Interviewer: The target is the sigma-B regulator RsbR from Streptomyces sp. e14, possibly a single domain of it: MAQGARCAILDVTGVPSADPPAVRQLLRTVAAVRLTGTECVVCGIRPAVAQAVVRLGLDPGTVVTRTSLDDALAYALRRLSSGAGER

The starting binder is: SSSAILIIGLLHGGPPAIFAALRKGGREALRREAEEARRITRERAREEPDPEEIARRLVRRLFPDPEEREEAERAARALFRALRALEEAEEQ

This is the structural model for those sequences.
Amino acid sequence: MAQGARCAILDVTGVPSADPPAVRQLLRTVAAVRLTGTECVVCGIRPAVAQAVVRLGLDPGTVVTRTSLDDALAYALRRLSSGAGER
Amino acid sequence: SSSAILIIGLLHGGPPAIFAALRKGGREALRREAEEARRITRERAREEPDPEEIARRLVRRLFPDPEEREEAERAARALFRALRALEEAEEQ
């Protein structure tokens, strides 16, 4: 396992709409972050956006989500600490 | 070894807003920096629709150390390169 793992927090609180282009862009952005070798945690997903992902049949994969920025920060810090100590 | 999270913002009210922040530090300091980066991203999104430019401005503000800044700029370029590649694959 590589040392120096990164964790990025994607805060989408500013995304009020659930229209298909916005939802697709969200999922594309998560995929791009993961392609850079970075773990991605998403927070601030409004209920309408979450419902749209399900209704559209889109597969978010194993995306880690948290309700708030504070929770996402707590998760990210724990992951970075656990990654260092998992072996 | 150290960790870095690239801070990225997108236009408010349009495509998903991207905000990623993490520097070395305690949880409270990181929360304050992340909230500040979110504020800056939201402010810039009203004036500048290009998310890559917003990310570049964020990197310059949040990473005053030249070596850390260069690393963050490299990460930002890699992210937007990946986004463009995924968009191109979708078009074909």

All structures and binding effects discussed here are computed predictions, not measurements.

What do the binder edits I18V and L79Q do?

Designer: The mutant is a poorer predicted binder, so the starting design stays as the baseline. Binder L79, in helix 3, rests against target A32 and V33, while binder I18, in strand 2, has no lasting contact. The mutant cannot be placed reliably on the target. Polar glutamine probably suits that nonpolar patch badly, though neither edit is isolated.

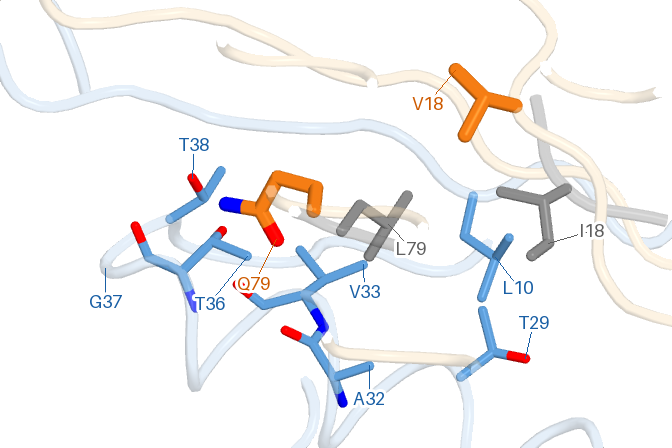
L79Q and I18V laid onto the earlier design's pose, with old side chains gray, new ones orange and target residues, including A32 and V33, blue. These views use one predicted model apiece and draw its polar contacts as dashes; the discussion ignores those that don't recur across predictions.

Interviewer: What about G9F, A78R and L79F?

Designer: Together they are predicted to improve binding, and this becomes the baseline. In strand 1, binder F9 reaches target D11, which glycine did not. In helix 3, A78 only grazed target T36, whereas arginine hydrogen-bonds to its backbone. Binder F79 keeps target A32 and V33 and adds T29, as a broader nonpolar side chain can. Any of the three may contribute.

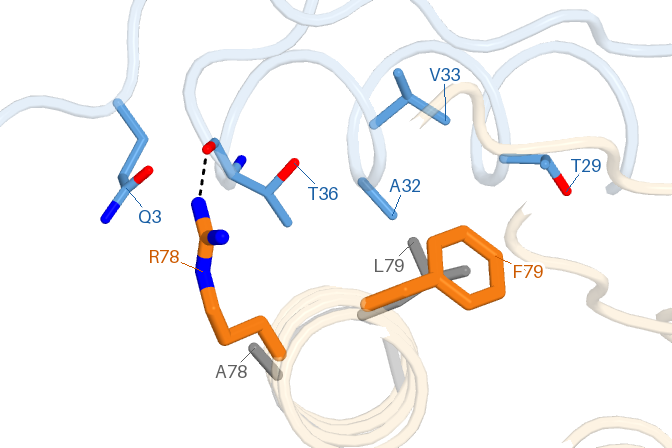
L79F and A78R with target T29, A32, V33 and T36.

Interviewer: How does L6F with L86P fare?

Designer: It is far less likely to bind, by the model, and is dropped. Binder L6 pairs its backbone with target C7 and I9 and lies against A8, while binder L86 covers target R28, A31, A32 and L35. No dependable complex emerges for the mutant. Proline may disrupt helix 3, and phenylalanine may crowd the paired strands.

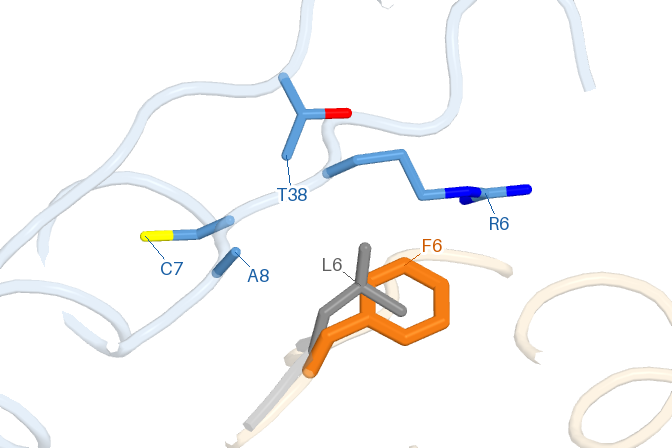
L6F with target R6, C7, A8 and T38.

Interviewer: And P15E with A20L?

Designer: This mutant is predicted to bind more tightly and becomes the baseline. Both edits are in strand 2, at positions that lacked steady contact. Binder E15 now brushes target Q25, binder L20 stays clear, and binder H12 loses its backbone hydrogen bond to target G14. These contacts do not explain the gain.

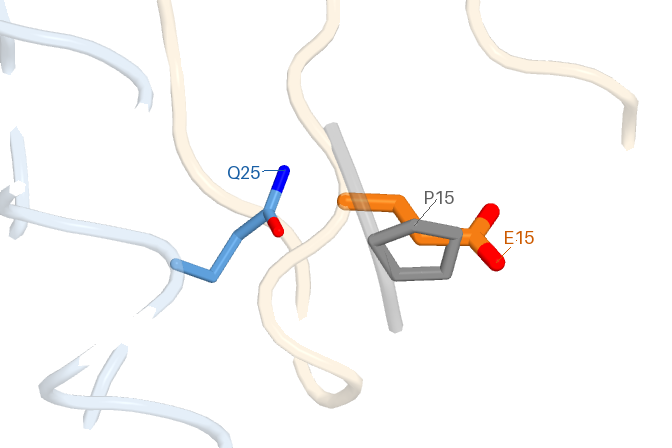
P15E with target Q25.

Interviewer: What happens with I5F, R31F and L86R?

Designer: They are predicted to impair binding severely, so the baseline stands. Binder I5, in strand 1, nestles among target I9, A76, L77 and L80. Binder R31, in helix 1, lies along target L73 and forms a salt bridge with D70. The mutant has no trustworthy placement, but each edit is suspect: F5 may be too bulky, F31 cannot pair charges, and R86 would put positive charge near target R28.

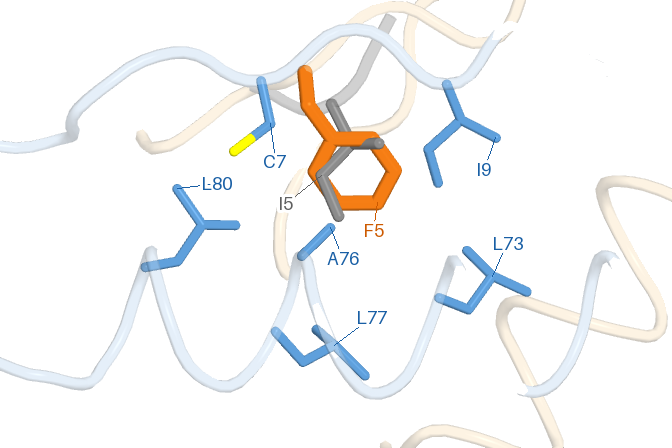
I5F with target I9, A76, L77 and L80.

Interviewer: What do I7V and R78I give?

Designer: A poorer predicted binder, which is not kept. Binder position 7 touches target I9 before and after, and position 78 likewise keeps target T36, so the contacts leave the loss unexplained. Valine is smaller, and isoleucine lacks arginine's charge and hydrogen-bond donors; either difference could matter.

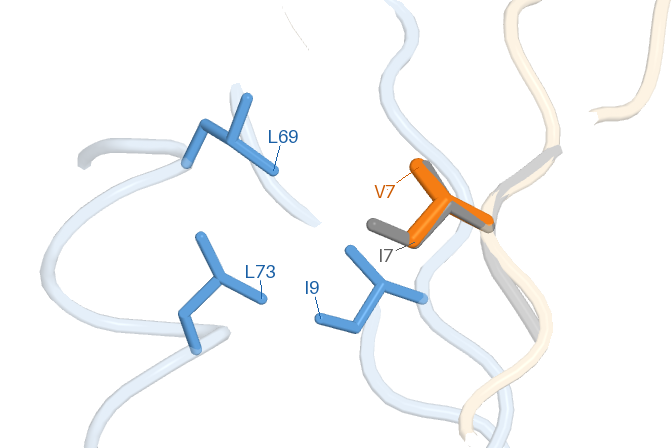
I7V with target I9, L69 and L73.

Interviewer: How about F9L, L10F and P16A?

Designer: That mutant is predicted to bind more weakly and is set aside. Binder L10, in strand 1, fits among target L10, V12, V15 and L26. Phenylalanine keeps the backbone bond to target D11 but trades target L10 and V12 for Q25, suggesting that the ring fits this hydrophobic pocket less well. Binder L9 still meets target D11, while binder A16 loses proline's faint contact with target Q25 and T29. The blame may be shared.

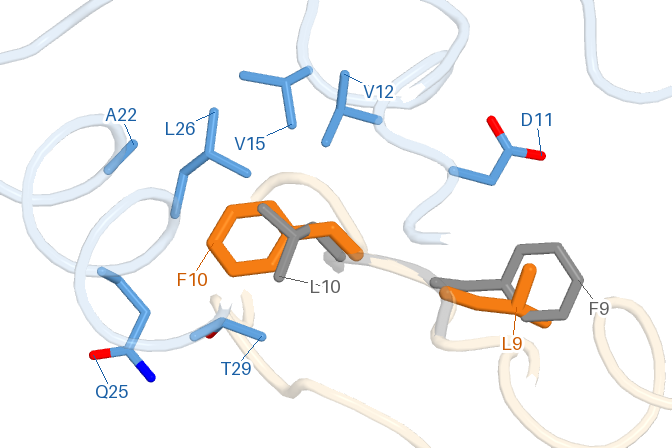
L10F and F9L with target D11, V12, V15, Q25 and L26.

Interviewer: What comes of H12P and L83Y?

Designer: They are predicted to boost binding, and both enter the baseline. In helix 3, binder Y83 retains leucine's contacts with target R28 and A32, adds T29 and hydrogen-bonds to R28. A ring with a polar tip plausibly suits this mixed surface. Binder loop residue P12 skims target G14, V15 and P16, where histidine skimmed only G14. Binder E87 also gains a salt bridge to target R28, and binder E15 a backbone hydrogen bond to target Q25. Neither edit can take sole credit.

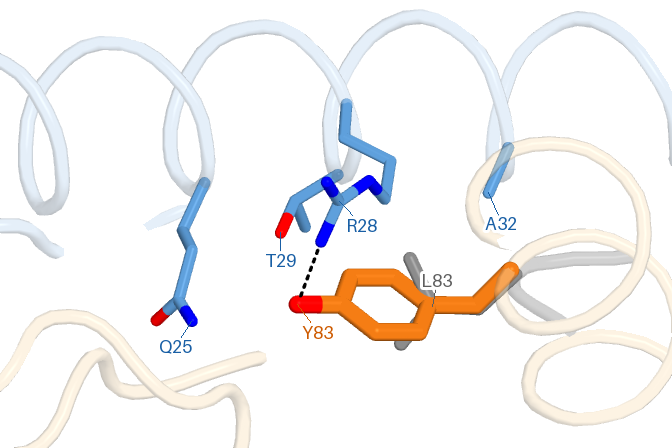
L83Y with target Q25, R28, T29 and A32.

Interviewer: And I5V with Y83K?

Designer: This is a much poorer predicted binder, so the baseline holds. The shorter binder V5 no longer reaches target L77. Binder K83 hydrogen-bonds to target Q25, but gives up T29, A32 and the hydrogen bond to R28, whose positive charge it now sits beside. Binder E87 loses its salt bridge, and E15 bonds to target Q25 through its side chain instead. Repulsion and looser packing probably both contribute.

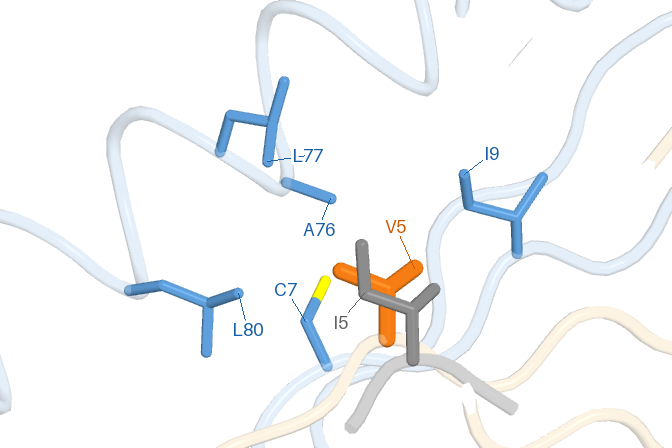
I5V with target I9, A76, L77 and L80.

Interviewer: What about P16F, R27K and F79P?

Designer: They are predicted to diminish binding sharply and are discarded. In the baseline, binder P16 grazes target T29, binder R27 forms a salt bridge with target D70 and leans on A74 and L77, and binder F79 covers target T29, A32 and V33. The mutant finds no convincing bound arrangement. Proline is a likely culprit, since it removes the ring and a backbone hydrogen bond within helix 3, but the other edits are not cleared.

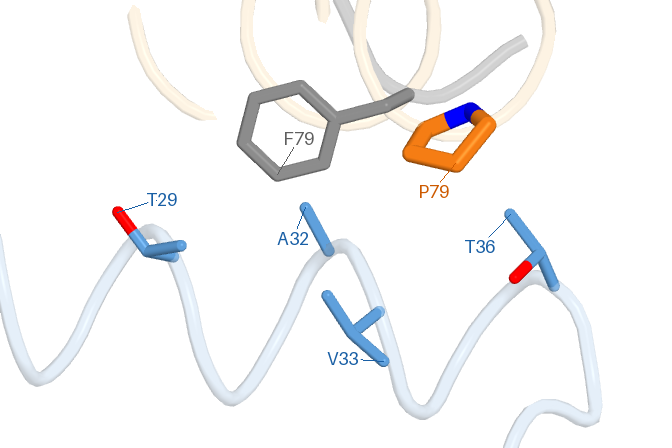
F79P with target T29, A32, V33 and T36.

Interviewer: How do E15R and Y83L fare?

Designer: By the model, this mutant is less likely to bind, and it is not kept. Binder position 15 loses its bond to target Q25. Binder L83 keeps contact with target R28 and A32 but loses T29 and the hydrogen bond, and binder E87's salt bridge disappears again. That fits a useful role for tyrosine, although E15R may also cost something.

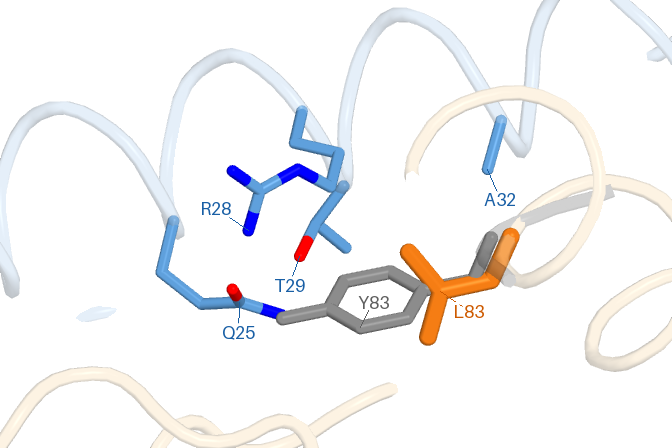
Y83L with target Q25, R28, T29 and A32.

Interviewer: What do A4G and R44L do?

Designer: They make a better predicted binder, which becomes the baseline. Binder loop residue A4 lightly touched target A5, R6, C7 and L80; glycine keeps only R6 and C7. Binder position 44, in helix 1, has no steady contact either way. Binder L30 newly meets target L73, perhaps through a small shift, but the edited positions offer no clear explanation.

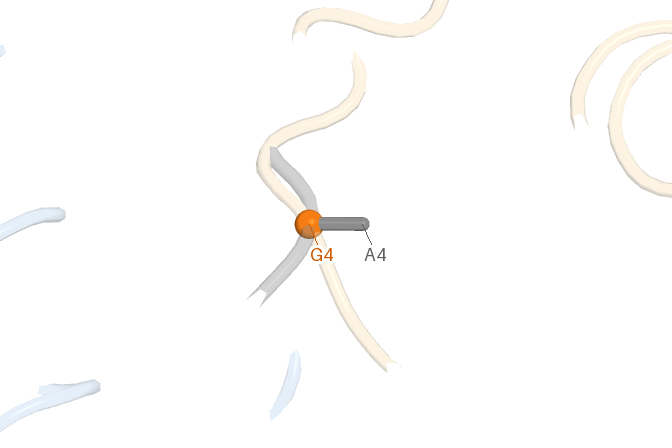
A4G, with no target residue near enough to draw.

Interviewer: And I18V with E28G?

Designer: Predicted binding is about the same, so the baseline stays. Binder position 18 remains off the interface. Glycine removes a negative charge in helix 1 near target D70, possibly offsetting that relief by weakening the helix. Tolerance of I18V here points toward L79Q as the earlier problem.

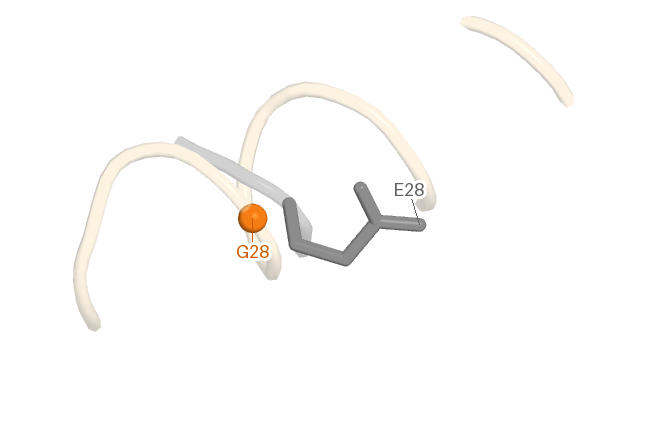
E28G, with no target residue within drawing range.

Interviewer: What happens with A21L and A34I?

Designer: They leave predicted binding essentially unchanged and are not adopted. Binder L21, in strand 2, now brushes target L73. Binder I34, in helix 1, presses on that same leucine, where alanine grazed target L69. Binder L30 meanwhile loses target L73, so the packing may simply be redistributed.

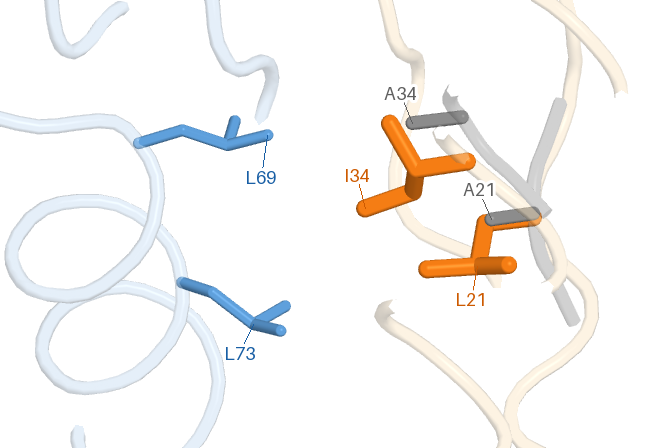
A34I and A21L with target L69 and L73.

Interviewer: How about S3E and E33R?

Designer: The mutant is about as likely to bind, by the model, and the baseline remains. Binder loop position 3 swaps a glancing contact with target R6 for one with target G4. Binder position 33, in helix 1, engages the target with neither charge.

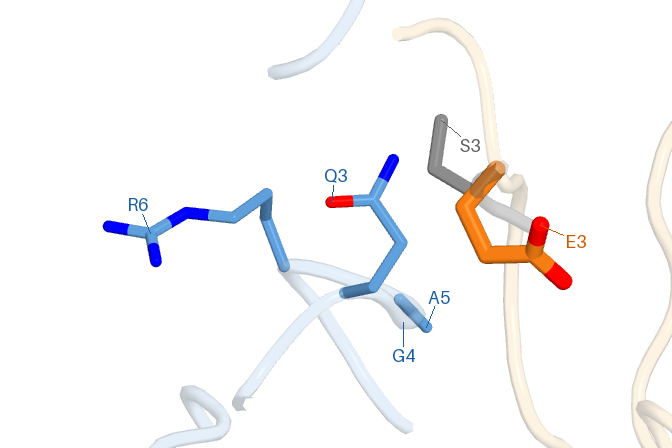
S3E with target Q3, G4, A5 and R6.

Interviewer: And S3E with I7V?

Designer: Predicted binding hardly moves, so neither is kept. Binder E3 loses serine's light touch on target R6, and binder V7 still grazes target I9 but no longer L73. Valine's tolerance here suggests that R78I caused the loss when those two edits were paired.

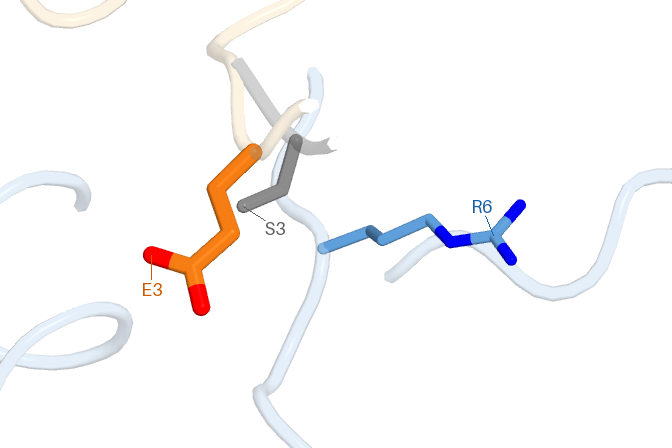
S3E with target R6.

Interviewer: Which design is best overall?

Designer: The baseline carrying A4G, G9F, H12P, P15E, A20L, R44L, A78R, L79F and L83Y. It is a far better predicted binder than the start, with a confidently modelled interface: SSSGILIIFLLPGGEPAIFLALRKGGREALRREAEEARRITRELAREEPDPEEIARRLVRRLFPDPEEREEAERAARRFFRAYRALEEAEEQ

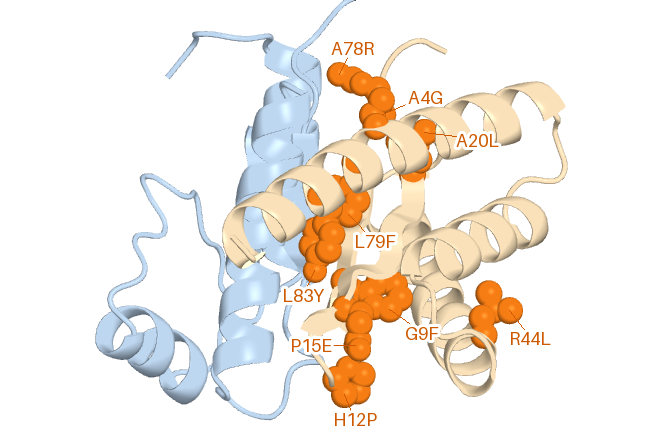
The final complex, with the target pale blue, the binder pale orange and side chains that differ from the start as orange spheres.

Interviewer: What does this target want from a binder?

Designer: The predictions favor a strand whose L6, I8 and L10 pair backbones with target C7, I9 and D11. Medium-sized aliphatic side chains, binder I5 and L10, fill hydrophobic pockets alongside, and binder F9 rests on target D11. In helix 1, arginines meet acidic residues: binder R27 and R31 pair with target D70, and binder R38 with target D11.

On helix 3, they favor nonpolar F79, A82 and L86 around target A32, and arginine at 78 reaching the backbone of target T36. Target R28 is met by a hydrogen-bonding tyrosine at binder position 83 and by acidic E87 and E90.

Though the edits came in combination, the predictions argue against proline in helix 3, a polar residue at 79, positive charge at 83 or 86, a smaller side chain at 5, and phenylalanine at 5, 6 or 10.